# A helical minibinder against a Bacteroidota nucleotidyltransferase domain

The binder covered a surface of helices, strands and loops on a nucleotidyltransferase domain-containing protein from Bacteroidota. This surface offered exposed tyrosines, a hydrophobic helical face, a strand edge and a few charged side chains. All structures and outcomes described here came from computational prediction, and none was measured experimentally.

Target sequence: MKSPITMDSILQTLHNSLPALKSKYPLQTLGVYGSYSRGEETTNSDLDIVYETLPNTYLTLHNFLSLQQDLNQITQLKIDLVNKKYMNDVVWLTAQKDVVYV

Starting binder: SEEFLKDLKKKLPVSGVAAQLLSVADFAILVLKKSEKGEGTKKELLKKLKPLMKDLDLLEEYFKKNGMDQYLKYVDQVKDFVKEVEKEVKNN

Backbone model:
Amino acid sequence: MKSPITMDSILQTLHNSLPALKSKYPLQTLGVYGSYSRGEETTNSDLDIVYETLPNTYLTLHNFLSLQQDLNQITQLKIDLVNKKYMNDVVWLTAQKDVVYV
Amino acid sequence: SEEFLKDLKKKLPVSGVAAQLLSVADFAILVLKKSEKGEGTKKELLKKLKPLMKDLDLLEEYFKKNGMDQYLKYVDQVKDFVKEVEKEVKNN
Repeated sequence: MKSPITMDSILQTLHNSLPALKSKYPLQTLGVYGSYSRGEETTNSDLDIVYETLPNTYLTLHNFLSLQQDLNQITQLKIDLVNKKYMNDVVWLTAQKDVVYV
Repeated sequence: SEEFLKDLKKKLPVSGVAAQLLSVADFAILVLKKSEKGEGTKKELLKKLKPLMKDLDLLEEYFKKNGMDQYLKYVDQVKDFVKEVEKEVKNN
């Protein structure tokens, strides 16, 4: 049975929040991939989020945890957060076909 | 430098808090590359490296508190790597 939270509602919520997130965190891009982007999610599915930082920046531990918590509060879903730069090649070949950028 | 990050990527998860070790190592490499290209002063570049050691201390605390002791050896390796980068920036 699919989650009651839809991909369309997630994208709209994230889109509305993106300016505030970019003012707080050095984000270049934010995208949704994985089960939610494929319509394969269950009620227990994590929301898989991929990000890129602005050039010459990185997320400290504090900023990483804060971003994860903000996304959790925004979407009401458990967040699995990954930097695009560190996706292994096999995962990225699949994910890049599914990624929906906010 | 690049070989260290490549080897570290094989051993760490790509998501979650443990992946922050990759972010620290990668940023140290970025600073080293700027030093090698003569971009920025020695003082400015060393200043960018100093917060990395603090972030590694916080990662160490996080791993201990959350039962993630399997990553503690990589904290040590990344600390050693950052110290090596500091030395190279000082010598460039």

Initially, the loop after binder helix 1 lay along target D80, L81 and V82. Helix 2 reached target F64, Y58, K85 and Y86, while helix 3 rested against target Y58, T60, L61 and L65. Each design was built on the current lead and compared with it. All substitutions refer to the binder.

## The faces of helices 2 and 3

The first design was S23V/L30F/Y62L. In helix 2, S23 grazed target Y58, N83 and Y86, and L30 lay against target N56; in helix 3, Y62 met target L65. Predicted affinity was essentially unchanged, so the starting binder remained the lead. V23 packed on both tyrosines and F30 kept N56, but L62 hardly reached L65 and binder V17 lost target F64. Gains and losses may have cancelled.

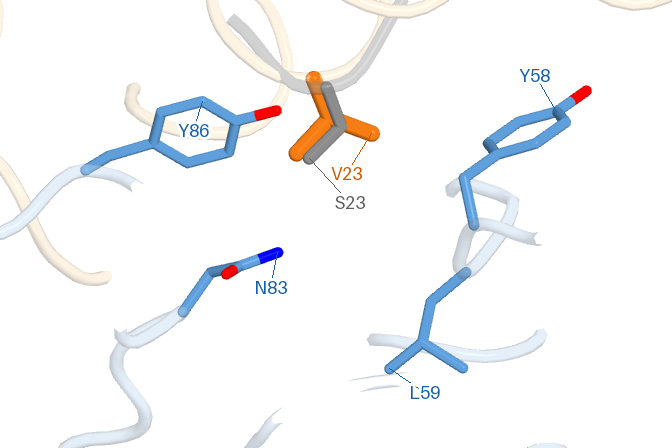
S23V beside target Y58, L59, N83 and Y86, with the old side chain gray, the new one orange and target residues blue. Throughout, dashed lines are the polar contacts of just the one model drawn; a bond that most other predictions lack is treated as absent in the text.

D26V/F27I/Y62M replaced an aspartate that formed a salt bridge with target K85 and a hydrogen bond with Y86, a phenylalanine lying on target T57 and Y58, and the tyrosine on target L65. The design was far less likely to bind, by the model, and could not be placed reliably. Valine can make neither of the aspartate's polar bonds, a plausible cause that was not isolated.

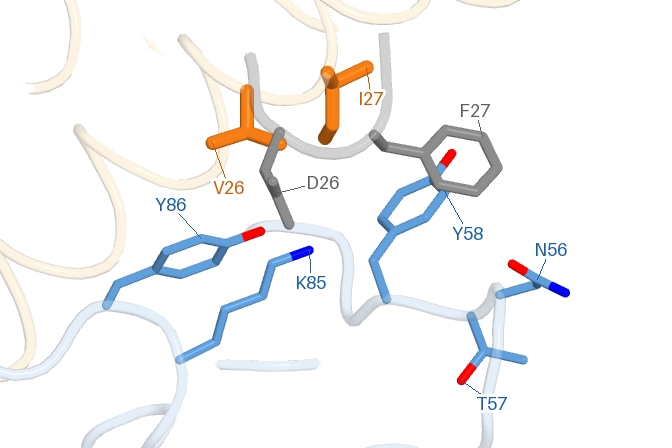
D26V/F27I with target N56, T57, Y58, K85 and Y86.

L58K changed a helix 3 leucine that only brushed target L61. It was predicted to be harmless, without displacing the lead. Lysine made similarly faint contact, suggesting a peripheral position with room for a charge.

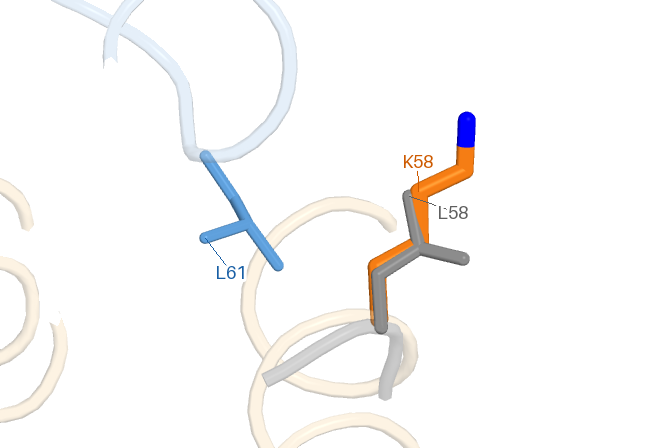
L58K next to target L61.

In L22F/L58A/Y62P, the original residues packed on target Y86, skimmed L61 and packed on L65, respectively. Predicted affinity decreased sharply, and no dependable binding arrangement emerged. Proline lacks the amide hydrogen needed within a helix and may have disrupted helix 3, although the bulkier F22 could also have contributed.

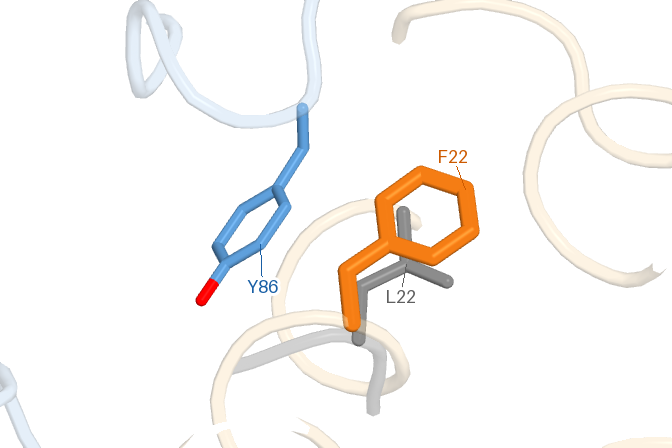
L22F next to target Y86.

F27Q/L58H exchanged the ring on target T57 and Y58 and the leucine near target L61. The pair was superior by the score and became the current lead. Q27 retained Y58, while H58 remained marginal. Elsewhere, binder K9 gained a salt bridge to target D89, V14 moved from target Y86 toward V91, and S23 settled on Y86, although D26 and L52 lost some packing. The benefit may have come from this resettling and could not be assigned to either substitution.

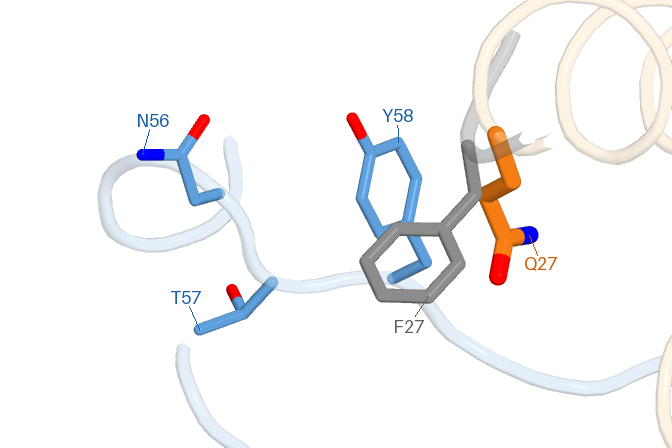
F27Q with target N56, T57 and Y58.

## Contacts around target Y58 and L59

S23Y/L59Y introduced tyrosines in place of the serine on target Y86 and the helix 3 leucine on target L61. The combination was predicted to be harmful and was dropped. Y23 touched N83 and Y86, and the new Y59 kept L61, but binder Q20 traded its hydrogen bond to the target L59 backbone for one to target Y51. The added bulk may have shifted the binder.

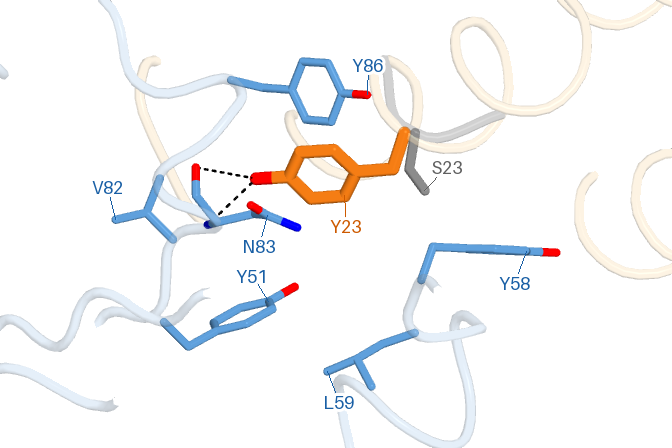
S23Y among target Y51, Y58, L59, V82, N83 and Y86.

S23M changed the same serine, still resting on target Y86, on its own. Predicted affinity increased, and this design took over as the lead. Methionine packed against both target Y58 and Y86, though binder D26 lost a contact with Y58. A long, flexible, nonpolar chain probably filled the space between the rings better than serine.

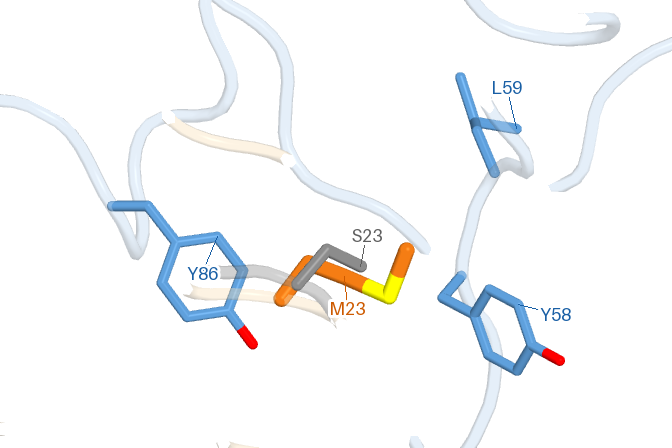
S23M with target Y58, L59 and Y86.

Q20M/D26L/Y62N altered the glutamine bonded to the target L59 backbone, the aspartate engaging target K85 and Y86, and the tyrosine now covering target L61 and L65. The result was greatly inferior by the score, with no trustworthy placement. Removing two polar anchors and a hydrophobic contact together probably cost too much.

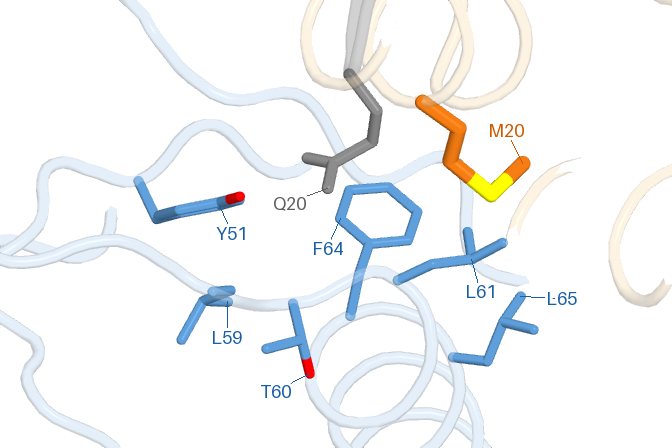
Q20M with target Y51, L59, T60, L61, F64 and L65.

P51D replaced a helix 3 proline that lightly touched target Y58. This single substitution was predicted to be very harmful. D51 found no stable partner, binder D55 lost target T60 and its hydrogen bond to the L61 backbone, and binder H58 left target H62. Proline may have shaped the helix so as to position D55, or the new charge may have been poorly accommodated.

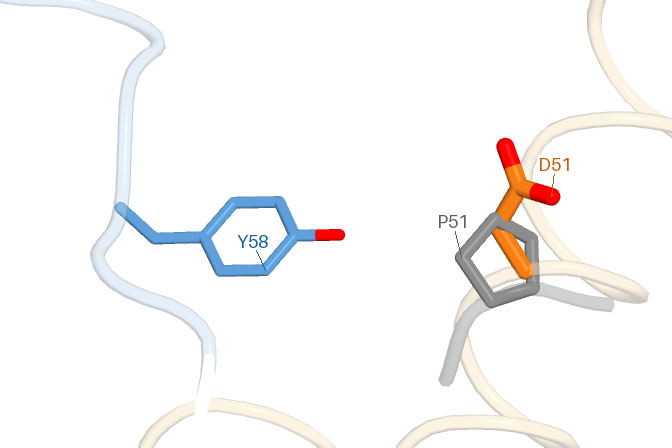
P51D next to target Y58.

## The binder loop and the interface margins

A19H/H58E/M68K changed a helix 2 alanine grazing target Y86, the histidine on target H62, and a loop methionine with no persistent target contact. By the model, binding was about equally likely, and the lead stood. H19 packed on Y86, E58 made only faint contacts and K68 stayed free. Binder S15 and G16 regained their hydrogen bonds to target D80 and L81, while binder Y62 lost target L61, perhaps offsetting the gains.

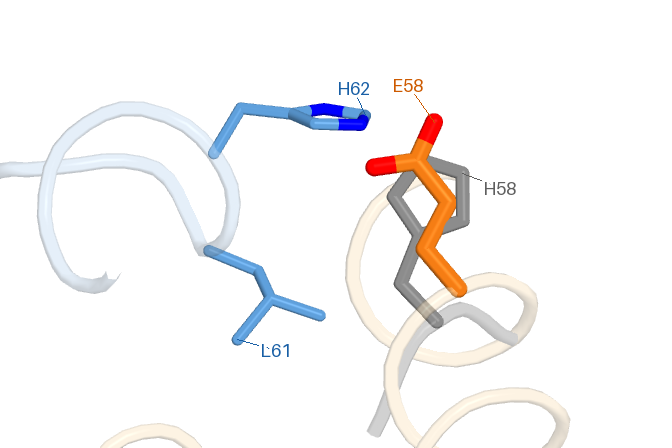
H58E with target L61 and H62.

V14A shortened the loop residue then lying against target N88 and V91. Predicted affinity held steady, and the substitution was not retained. Alanine touched target M87 instead, and binder K9 lost its salt bridge to target D89. Neither the larger side chain nor that bridge appeared essential.

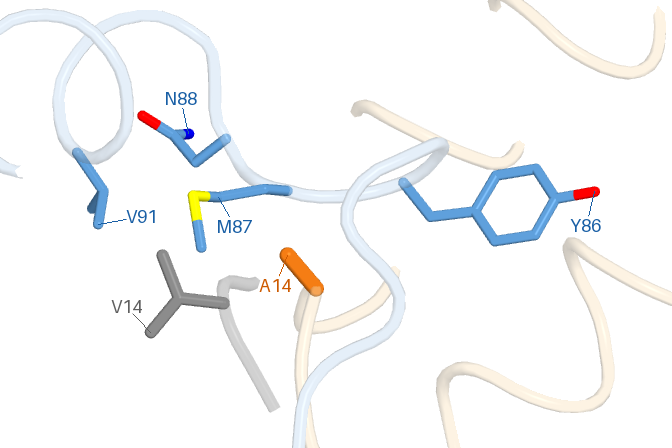
V14A with target Y86, M87, N88 and V91.

L52F/Y62F changed two helix 3 residues, one just reaching target Y58 and the other packed on target L61 and L65. The design was inferior by the score. F52 packed on Y58 and F62 kept both leucines, with only binder H58 losing target H62. These contacts did not readily explain the decline.

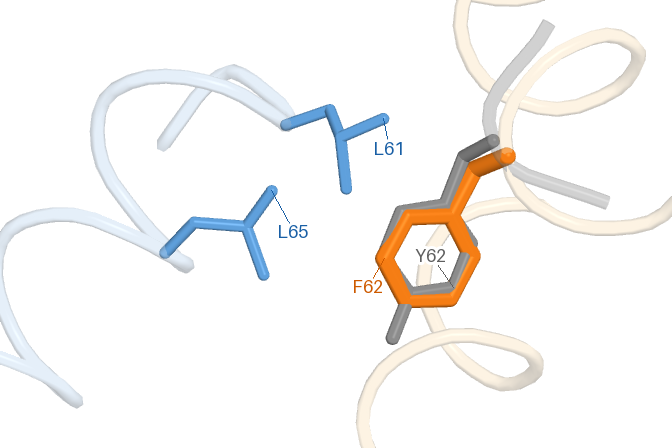
Y62F with target L61 and L65.

K9W/L12T/D26S replaced the helix 1 lysine contacting target Y86 and D89, a loop leucine near target N88, and the aspartate bonded to target K85 and Y86. By the model, this design was much less likely to bind. W9 spread across target Y86, M87 and N88, T12 remained marginal, and S26 merely packed on Y86. The extra aromatic packing apparently could not compensate for the lost salt bridges and hydrogen bond.

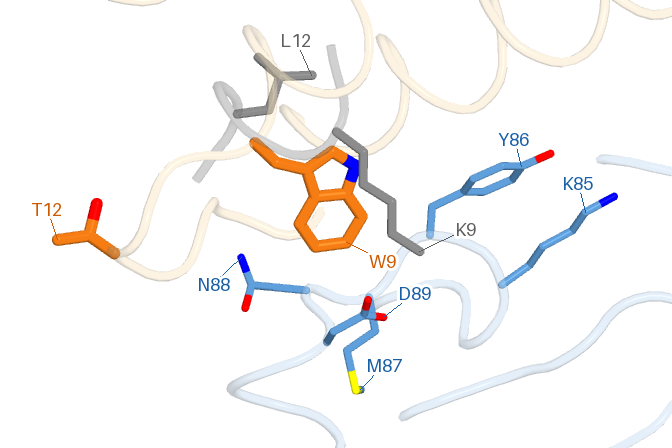
K9W/L12T with target K85, Y86, M87, N88 and D89.

V14A/A19G/H58E combined changes to the valine on target N88 and V91, the alanine near target Y86 and the histidine on target H62. Together they were predicted to be helpful, giving a new lead. A14 packed on Y86, G19 made no lasting contact, and E58 brushed target L61. Binder S15 and G16 again bonded to the target strand, while the K9 salt bridge and the contact of Y62 with target L61 disappeared. Smaller side chains may have let the loop seat better. However, V14A alone had been neutral, as had the earlier design with H58E and the same strand bonds, and A19G was never isolated.

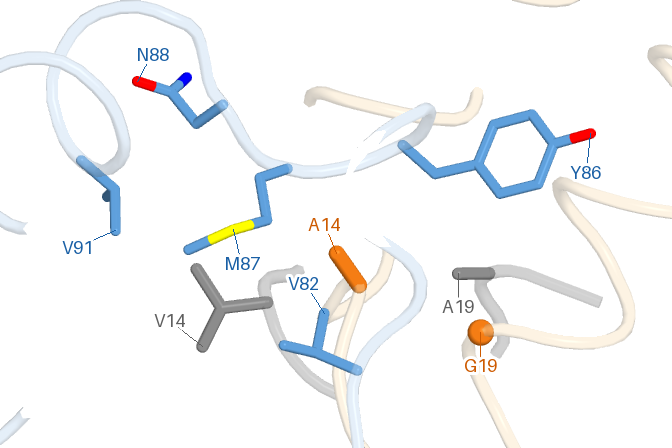
V14A/A19G with target V82, Y86, M87, N88 and V91.

## Packing near target Y58, L61 and F64

L52I substituted an isomer for the leucine now packed on target Y58. Predicted affinity decreased. I52 lost steady contact, binder D55 again released target T60 and the L61 backbone, and binder A14 left target Y86. Binder K9 gained a bond to the target K85 backbone and Y62 regained target L61. Branching closer to the backbone probably suited this helical site less well than leucine's shape.

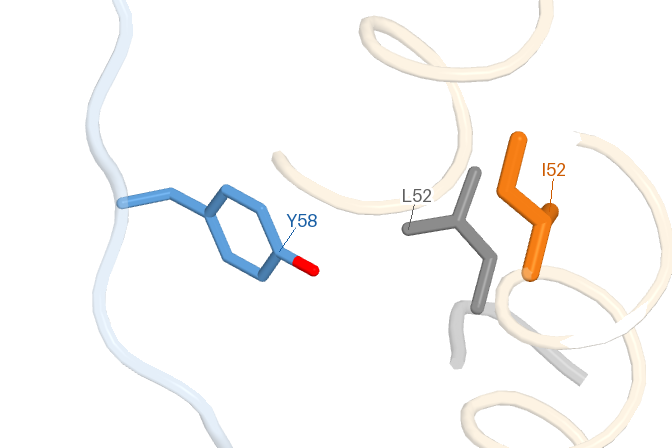
L52I next to target Y58.

K9R/V17D/D26N changed the lysine on target Y86, the helix 2 valine on target L61 and F64, and the aspartate paired with target K85 and Y86. The design was far inferior by the score, and its position on the target was unresolved. Placing a charge against a hydrophobic patch and neutralizing the salt bridge were both likely liabilities.

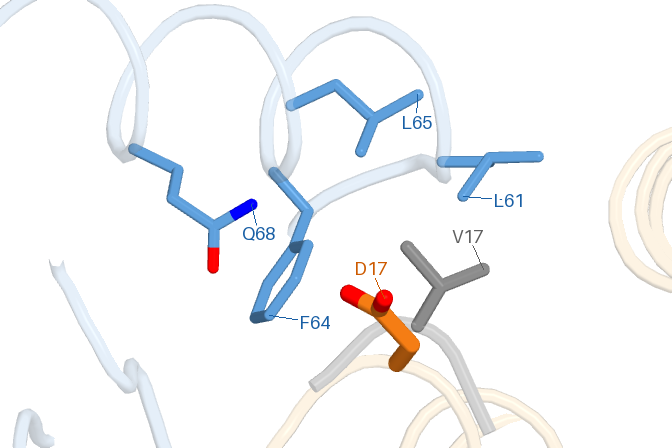
V17D with target L61, F64, L65 and Q68.

## What the target surface favored

The best design carried V14A/A19G/S23M/F27Q/L58E. It was far superior to the starting binder by the score, and its interface was predicted with confidence.

Final binder: SEEFLKDLKKKLPASGVAGQLLMVADQAILVLKKSEKGEGTKKELLKKLKPLMKDLDELEEYFKKNGMDQYLKYVDQVKDFVKEVEKEVKNN

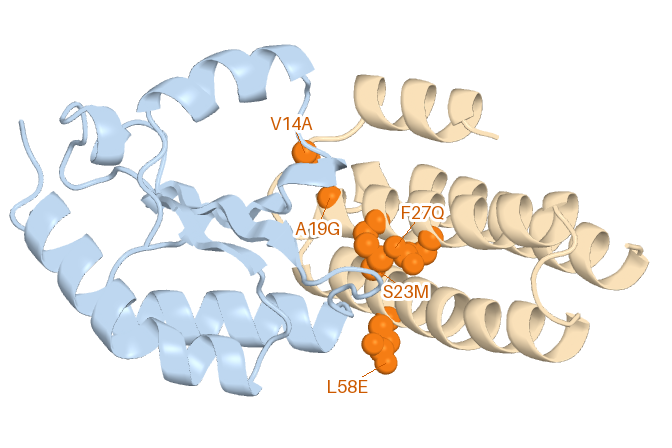
The final complex, with the target pale blue, the binder pale orange and side chains differing from the start shown as orange spheres.

The predictions favored a flexible nonpolar residue at binder position 23, spanning target Y58 and Y86, and aspartate at 26 for target K85 and Y86. Every design replacing D26 fared far worse, although each carried other substitutions. Binder V17, L59 and Y62 covered the hydrophobic patch of target L61, F64 and L65, while K9, A14 and L22 surrounded target Y86. Binder G16, Q20 and D55 supplied hydrogen bonds to the target backbone, and S15 bonded to target D80.

Position 58 accepted either charge, glutamine served at 27, and small residues at 14 and 19 were favored in combination. The predictions argued most directly against disturbing P51 and L52, whose single substitutions both detached D55 from the target backbone. With less certainty, they also argued against a charge at 17, proline at 62, and paired tyrosines at 23 and 59.